# Side-chain changes in a minibinder against a DUF4325 domain-containing protein

An isoleucine on a surface loop marks the chosen site on the target, a DUF4325 domain-containing protein. With a nearby methionine, it offers a nonpolar patch among glutamates and accessible backbone groups.

Target sequence, possibly a single domain of the protein: MKQINIAEEYTITPGARYKKDGAFSGEDFREKYLEPLFVTGDKSKITIVLDGTMGYATSFLEESFGGLVRKFGDKYTNEEIFNRFIFISDEEPACIDEIKQYILEARYSK

Starting minibinder, 80 residues: PSEEEKEREKEINLYLLAGYFIFKLVPAVRAGDEEKAKYYRELQKKQMKKENITKEDLVEYLRSQGLYYYADAADELLSQ

Predicted structure:
């Protein structure tokens, strides 16, 4: 089981959307931590621990997770992408619903 | 990046680190939650190291914002 704890492994203040906006961004987090786990044939669950940060900018979450649909939507459905994750968010359970919305509403365009 | 872009990035990072201190670490200390206080302190120190921001940088920033109580608290709580 793969686990990523954002506060411990990435940043305690996830606020930026793009790499041009800061050192710790949804784009950078997605590229460094999430995209490598989407290997053909790997259906293993990815546990994301959201607790420990100051909270999450909506743009960070949308780019990190919605961006997966924009990257891999030719290979996986939105639901398949969402179902790769187990979220732990005891401090702010609503973040899970927000991430679900971002993933399910994102659109792949070719 | 330009010198102006580096300065803005550092100021943003200081703003965010101050927010974490004020709204996450200090409340845990005030509540007497020793385990959370220790955990948030270690997380904050780790983040400051990643961003090349010293305790003195944060204390000076807090004072520049008029947040003297928090500046003194940061000087004490982040002394290691």
């Amino acid at each position: 089981m793969k686990q990523i704890n954002i506060a411990e492994e990435y940043t305690i203040t996830p606020g930026a959307r793009y790499k041009k906006d800061g050192a710790f961004s949804g784009e950078d987090f997605r590229e460094k931590y999430l995209e490598p786990l989407f290997v053909t044939g790997d259906k293993s669950k990815i546990t994301i621990v959201l607790d420990g940060t100051m909270g999450y900018a909506t743009s960070f979450l949308e780019e990190s997770f919605g961006g997966l649909v924009r990257k891999f939507g030719d290979k996986y459905t939105n639901e398949e992408i969402f179902n790769r994750f187990i979220f732990i968010s005891d401090e702010e359970p609503a973040c899970i619903d927000e991430i679900k919305q971002y993933i399910l509403e994102a659109r792949y365009s070719k | 990046p330009s010198e102006e872009e580096k300065e803005r990035e550092k100021e943003i990072n200081l703003y965010l680190l101050a927010g974490y201190f004020i709204f996450k670490l200090v409340p845990a200390v005030r509540a007497g939650d020793e385990e959370k206080a220790k955990y948030y302190r270690e997380l904050q120190k780790k983040q400051m190291k990643k961003e090349n921001i010293t305790k003195e940088d944060l204390v000076e920033y807090l004072r520049s914002q008029g947040l003297y109580y928090y500046a003194d608290a940061a000087d004490e709580l982040l002394s290691q």

Initially, the binder's first helix lay against target I12, T13 and the G52 to M54 loop, while its second followed target A7 to I12 and reached target F24. Both helices met target E91. Each mutant was made from the best design so far, the incumbent, and compared with it. However plausible, the structures and binding effects described here were all computed, not measured.

## 1. Q44->I/Q47->E

In the Q44->I/Q47->E mutant, predicted binding was far weaker than in the starting design, which was kept. Binder Q44 had only grazed target I12, whereas Q47 had rested against target T11 and I12, hydrogen-bonding to the former and to the latter's backbone. The mutant could not be placed reliably. Glutamate lacks glutamine's hydrogen-bond donor, a possible cause, although neither change was tested alone.

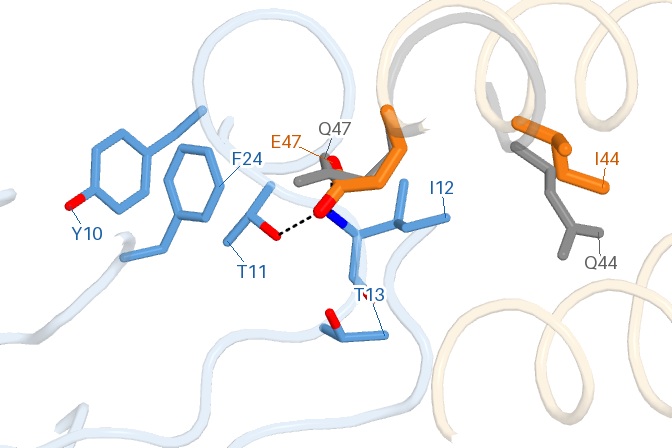
Binder Q47->E and Q44->I, with old side chains gray, new ones orange, and target Y10, T11, I12, T13 and F24 blue. In every panel, a dashed line is a polar contact in that particular model; the text follows the consensus of the predictions, so the two can differ.

## 2. E51->V

The prediction for E51->V was an improvement, and this mutant became the incumbent. On helix 2, the glutamate had leaned against target F24; valine found no lasting partner. Elsewhere, binder F23 gained contact with target M54, and binder L43 with target G52. The benefit may therefore have come from a small resettling of the helices.

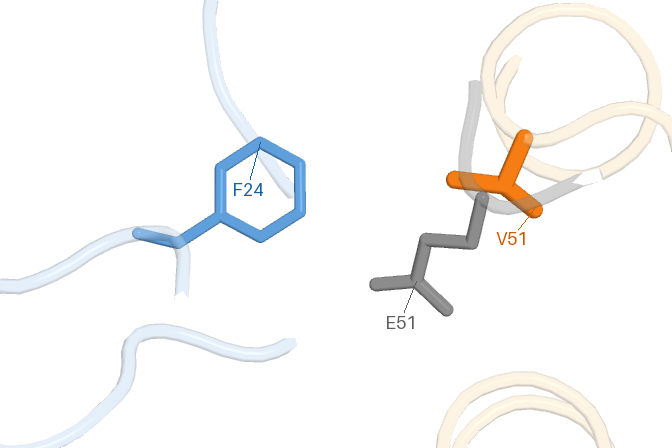
Binder E51->V beside target F24.

## 3. F23->L/Y40->N

The F23->L/Y40->N mutant was expected to bind far less avidly than the incumbent and was discarded. Leucine only brushed target M54, where phenylalanine had rested, and asparagine lost the tyrosine's hydrogen bond to target E91. Although binder L43 gained target I12, binder Y20 lost its hold on target G52 and T53, and binder K24 its bond to the T53 backbone. The smaller side chains apparently loosened the fit along this loop.

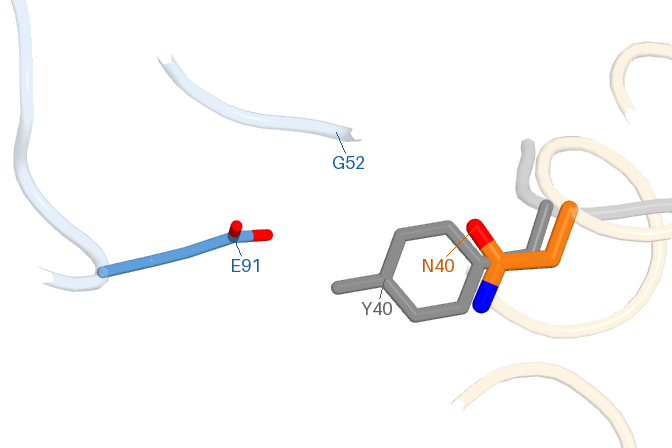
Binder Y40->N near target G52 and E91.

## 4. L43->R

With L43->R, modelled binding was far weaker than in the incumbent, so leucine stayed. From helix 2 it had nestled against target A7, E8 and G52, whereas the arginine mutant yielded no dependable complex. Despite the acidic neighbourhood, this close-fitting position probably could not accommodate a long, charged side chain.

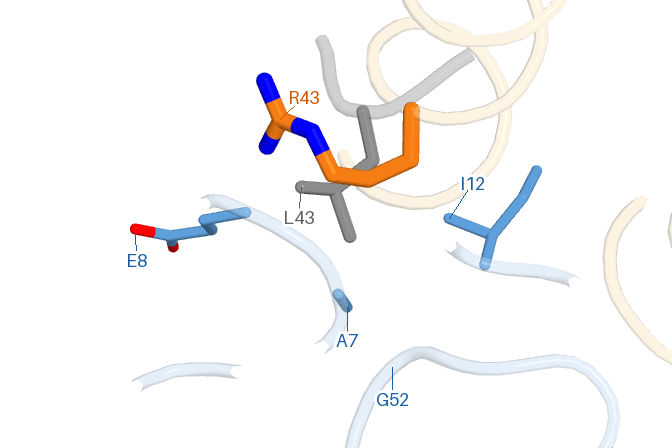
Binder L43->R among target A7, E8, I12 and G52.

## 5. Y20->S

Y20->S amounted to a large predicted setback and was rejected. This helix 1 tyrosine had lain across target I12, T53 and M54 while hydrogen-bonding to the backbone of target G52. With serine, no trustworthy arrangement emerged. Serine retains a hydroxyl, but was presumably too short to cover the nonpolar patch or reach the backbone beyond.

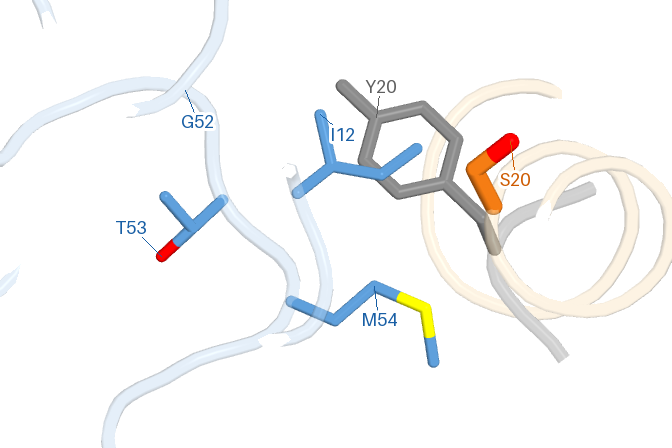
Binder Y20->S with target I12, G52, T53 and M54.

## 6. F23->L

The F23->L mutant was predicted to bind about as well as the incumbent, which remained. Leucine gave up the ring's contact with target M54, so that contact appeared dispensable. By isolating this change, the mutant also implicated Y40->N, alone or in combination, in the loss seen in mutant 3.

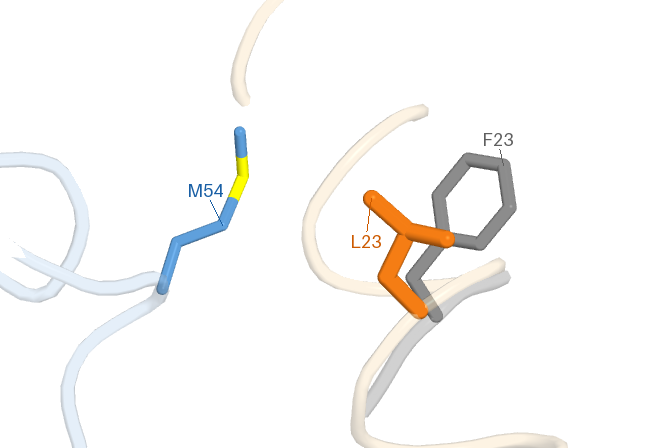
Binder F23->L beside target M54.

## 7. Y39->E

In the Y39->E mutant, computed binding was weaker than in the incumbent, and the change was dropped. The helix 2 tyrosine had lain along target E8 and hydrogen-bonded to it; glutamate made no persistent contact. Besides removing the ring, the change brought a negative charge near target E8, which may have repelled it.

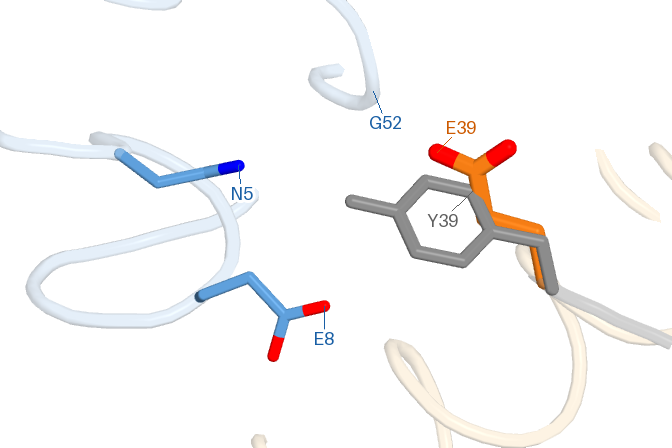
Binder Y39->E near target N5, E8 and G52.

## 8. L16->H/Y20->H

The computed result for L16->H/Y20->H was a severe setback, leaving the incumbent in place. Binder L16 had covered target T13, one helical turn from where Y20 spanned the target's I12 and M54 loops. No credible binding mode remained. Histidine, shorter and more polar than tyrosine, plausibly suited that patch poorly, but the share of each change was unresolved.

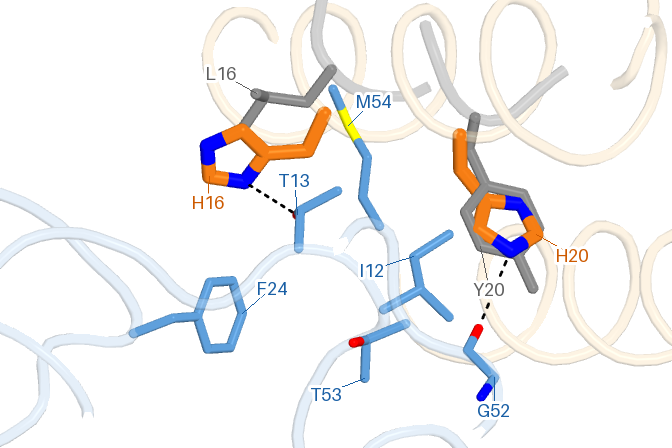
Binder Y20->H and L16->H with target I12, T13, F24, G52, T53 and M54.

## 9. Y20->F/K50->E

The Y20->F/K50->E mutant was expected to bind much less tightly than the incumbent and was set aside. Its position on the target was uncertain. Phenylalanine lacked the hydroxyl with which binder Y20 had bonded to the target's G52 backbone, and glutamate could not replace binder K50 as a donor to the target's Y10 backbone. Either loss, or the added negative charge, could have been responsible.

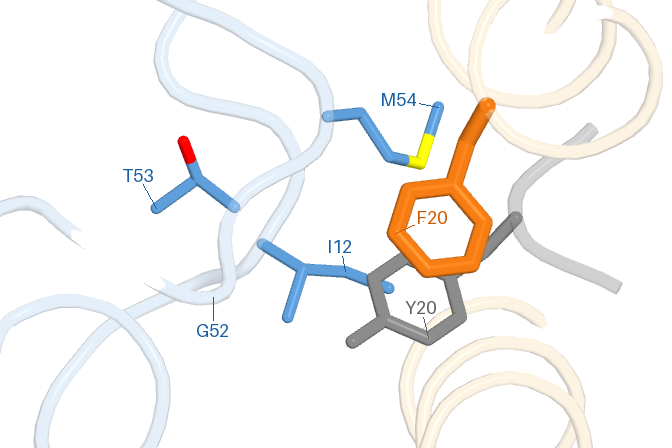
Binder Y20->F with target I12, G52, T53 and M54.

## 10. Q44->T/Y69->E

With Q44->T/Y69->E, predicted binding was stronger than in the incumbent, and both changes were carried forward. Threonine gave up the glutamine's glancing contact with target I12, while binder position 69, on helix 4, had no stable target contact before or after. The contacts did not explain the gain, and neither change could be credited separately.

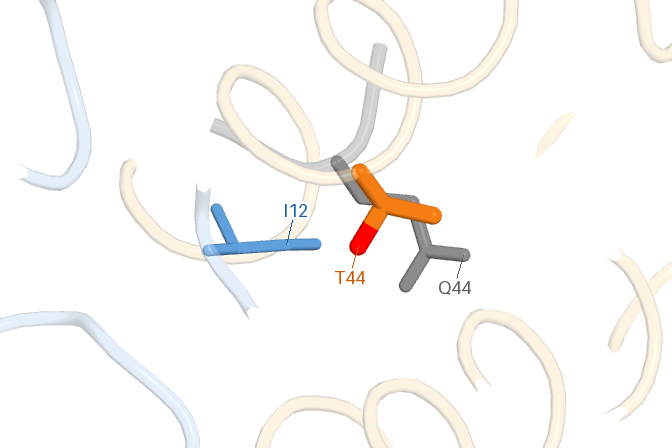
Binder Q44->T near target I12.

## 11. Y39->R

Y39->R was a neutral change in the prediction and was not adopted. Arginine exchanged the tyrosine's contacts with target E8 for a salt bridge to target E91. Meanwhile, binder K46 formed a salt bridge with target E8, binder L43 reached target I12, and binder K50 met target F24. These gains may have offset the missing ring.

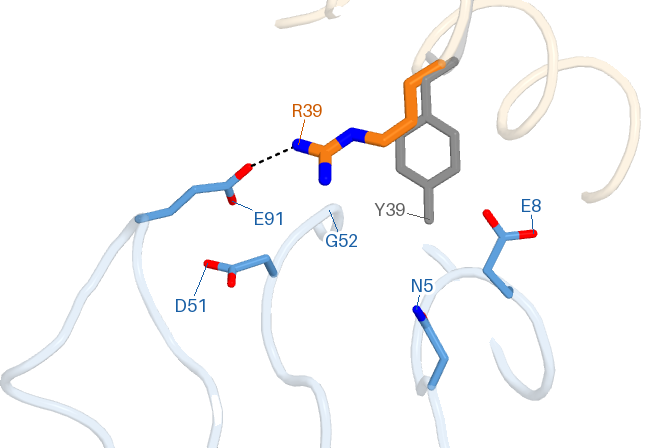
Binder Y39->R among target N5, E8, D51, G52 and E91.

## 12. K24->H

The K24->H mutant was predicted to bind less avidly than the incumbent, so helix 1 kept its lysine. Histidine replaced the salt bridge to target E91 with a hydrogen bond to the target's T53 backbone and contact with M54. Binder L16 also gained target M54 as binder F23 lost it, while binder L43 and Q47 reached target I12 and T13, respectively. The charge pair seemed to be worth more than these additions.

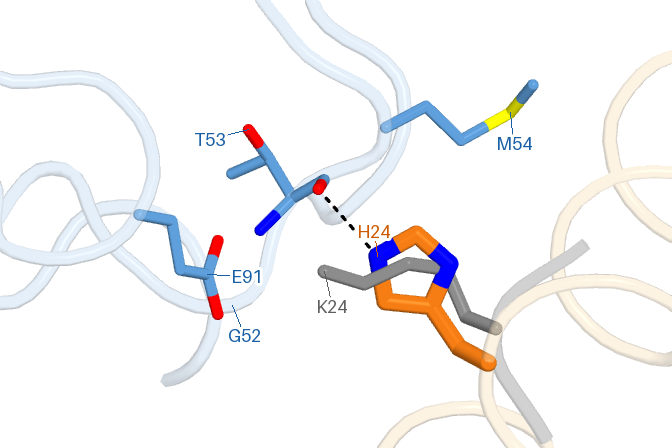
Binder K24->H with target G52, T53, M54 and E91.

## 13. Y40->F

In the Y40->F mutant, modelled binding was stronger, making it the new incumbent. Removing the hydroxyl ended the hydrogen bond to target E91 and left the helix 2 ring just skimming target G52 and E91. However, binder L43 gained target I12 and binder K50 gained target F24. The hydrogen bond was evidently expendable, suggesting that the earlier asparagine had instead lacked the nonpolar bulk to support neighbouring residues.

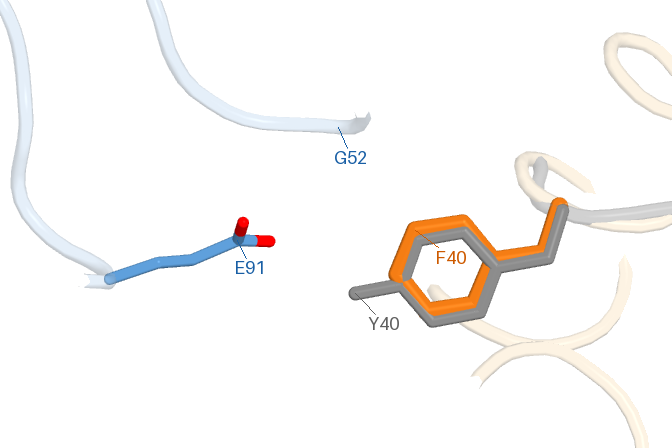
Binder Y40->F near target G52 and E91.

## 14. K6->E/R8->K

The computed effect of K6->E/R8->K was neutral, and neither change was retained. Both positions lay near the start of helix 1, without sustained target contact in either design. Distance from the interface probably explained why even a charge reversal was tolerated.

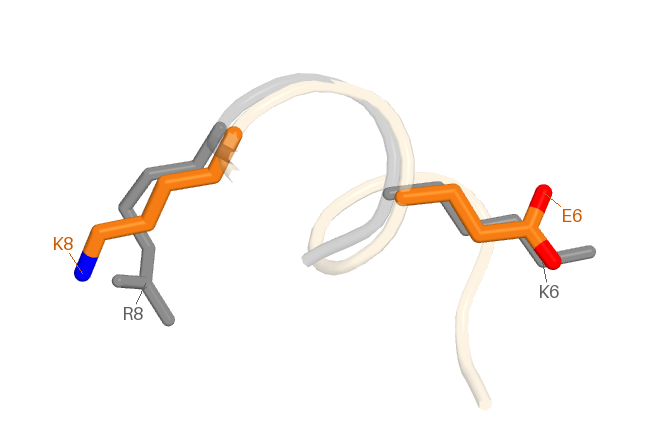
Binder K6->E and R8->K, with no target residue near enough to be drawn.

## 15. F40->W/L43->V

The F40->W/L43->V mutant was expected to bind far more weakly than the incumbent and was discarded. Binder L43 had fitted against target A7, E8 and I12, with F40 at the margin of the interface; the mutant had no reliable placement. Valine may have been too short, or tryptophan too bulky, but the pairing left the cause open.

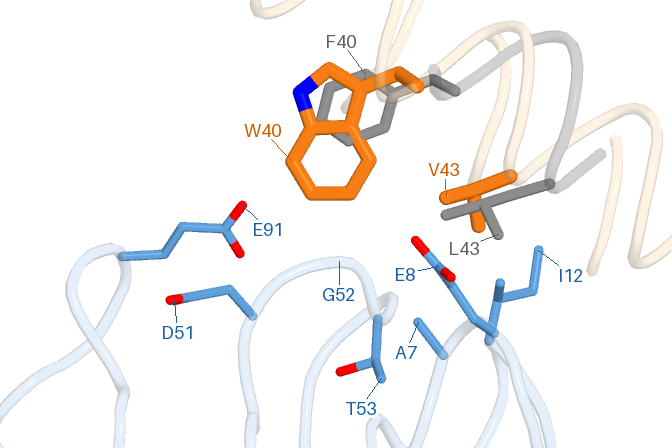
Binder L43->V and F40->W among target A7, E8, I12, G52 and E91.

## 16. E42->R

With E42->R, the predicted association was weaker than in the incumbent, which stood. The helix 2 glutamate had no regular target partner, whereas arginine formed a salt bridge with target E8, as did binder K46. Binder Y39, however, lost both its hydrogen bond and its packing against that residue. The new charge pairs seemingly displaced a more useful interaction.

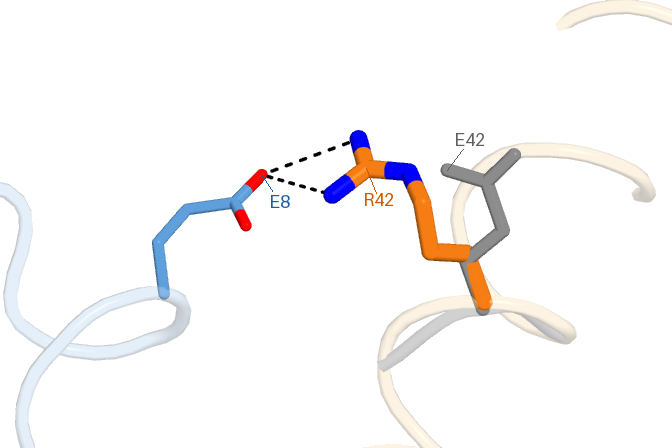
Binder E42->R beside target E8.

## 17. Y39->R

Y39->R, now made in the design carrying F40, was a predicted setback and was rejected. Arginine again surrendered the tyrosine's hold on target E8, but this time only grazed target E8, D51, G52 and E91, forming no salt bridge. The compensation seen in mutant 11 thus appeared to depend on the neighbouring binder residue.

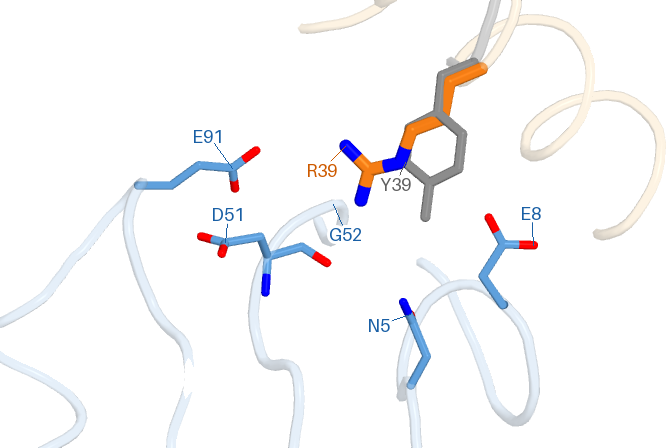
Binder Y39->R with target N5, E8, D51, G52 and E91.

## 18. A28->K

The A28->K mutant was expected to bind much as the incumbent did, and alanine was kept. Neither side chain engaged the target persistently from this helix 1 position. Binder K24 gained contact with target M54, and binder Q47 with target T11, without evident benefit.

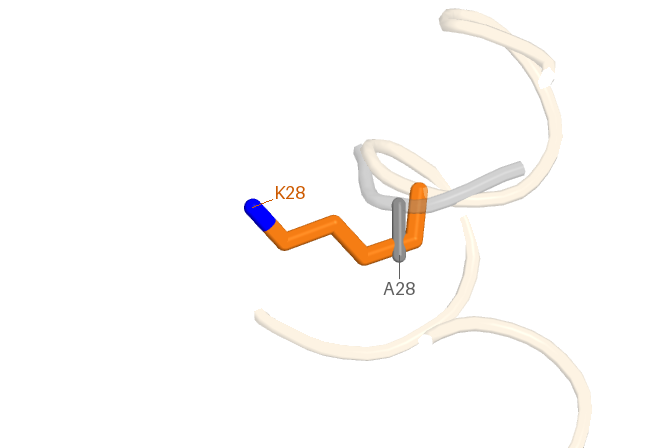
Binder A28->K, with no target residue close enough to be shown.

## 19. F40->L

In the F40->L mutant, computed binding was about as strong as in the incumbent, which was retained. Leucine lost the ring's faint contacts with target G52 and E91. Binder K24 gained a hydrogen bond to the target's T53 backbone, while binder L43 lost target I12. A moderately large nonpolar residue, aromatic or not, appeared sufficient here.

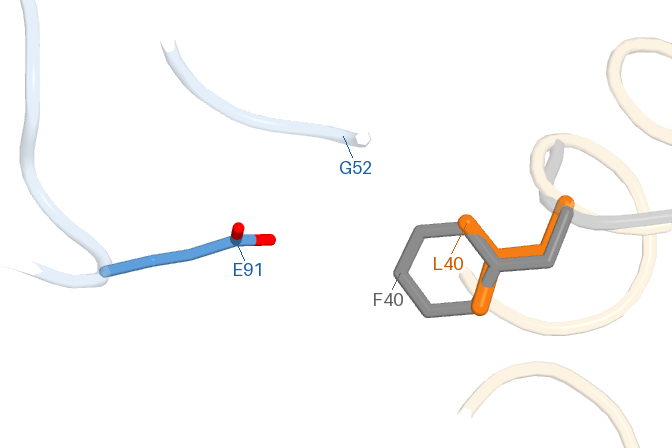
Binder F40->L near target G52 and E91.

## The final design and the target's preferences

The best design overall was mutant 13, which carried Y40->F/Q44->T/E51->V/Y69->E. It was predicted to bind far better than the starting design, with a confidently modelled interface.

Final sequence: PSEEEKEREKEINLYLLAGYFIFKLVPAVRAGDEEKAKYFRELTKKQMKKVNITKEDLVEYLRSQGLYEYADAADELLSQ

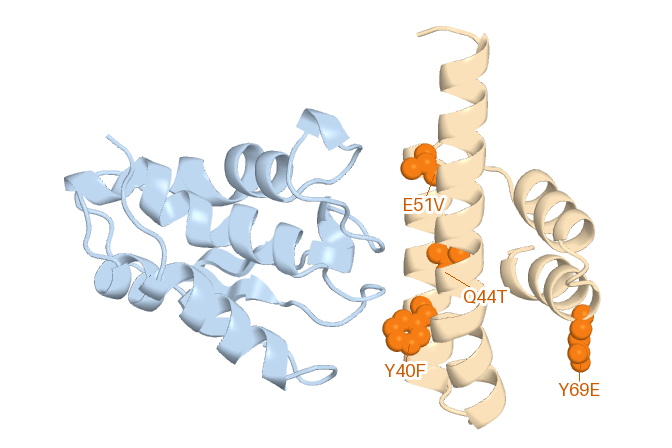
The final complex, with the target pale blue, the binder pale orange, and side chains that differ from the start as orange spheres.

On binder helix 1, the predictions favoured tyrosine at position 20, covering target I12, T53 and M54 and bonding to the G52 backbone, and lysine at 24, paired with target E91. On helix 2, they favoured tyrosine at 39 against target E8, and leucine at 43 against target A7, E8 and I12. Binder L16 and the hydrogen-bond donors Q47 and K50 also seemed worth preserving, although each was changed only alongside another residue.

The gains came from around this core, as none of the retained side chains gripped the target directly. Binder position 40 suited phenylalanine or leucine, and 51 suited valine better than glutamate. The predictions argued against shrinking binder Y20, putting arginine at 43 or glutamate at 39, giving up the salt bridge from K24, or adding a charge pair that competed with Y39 for target E8.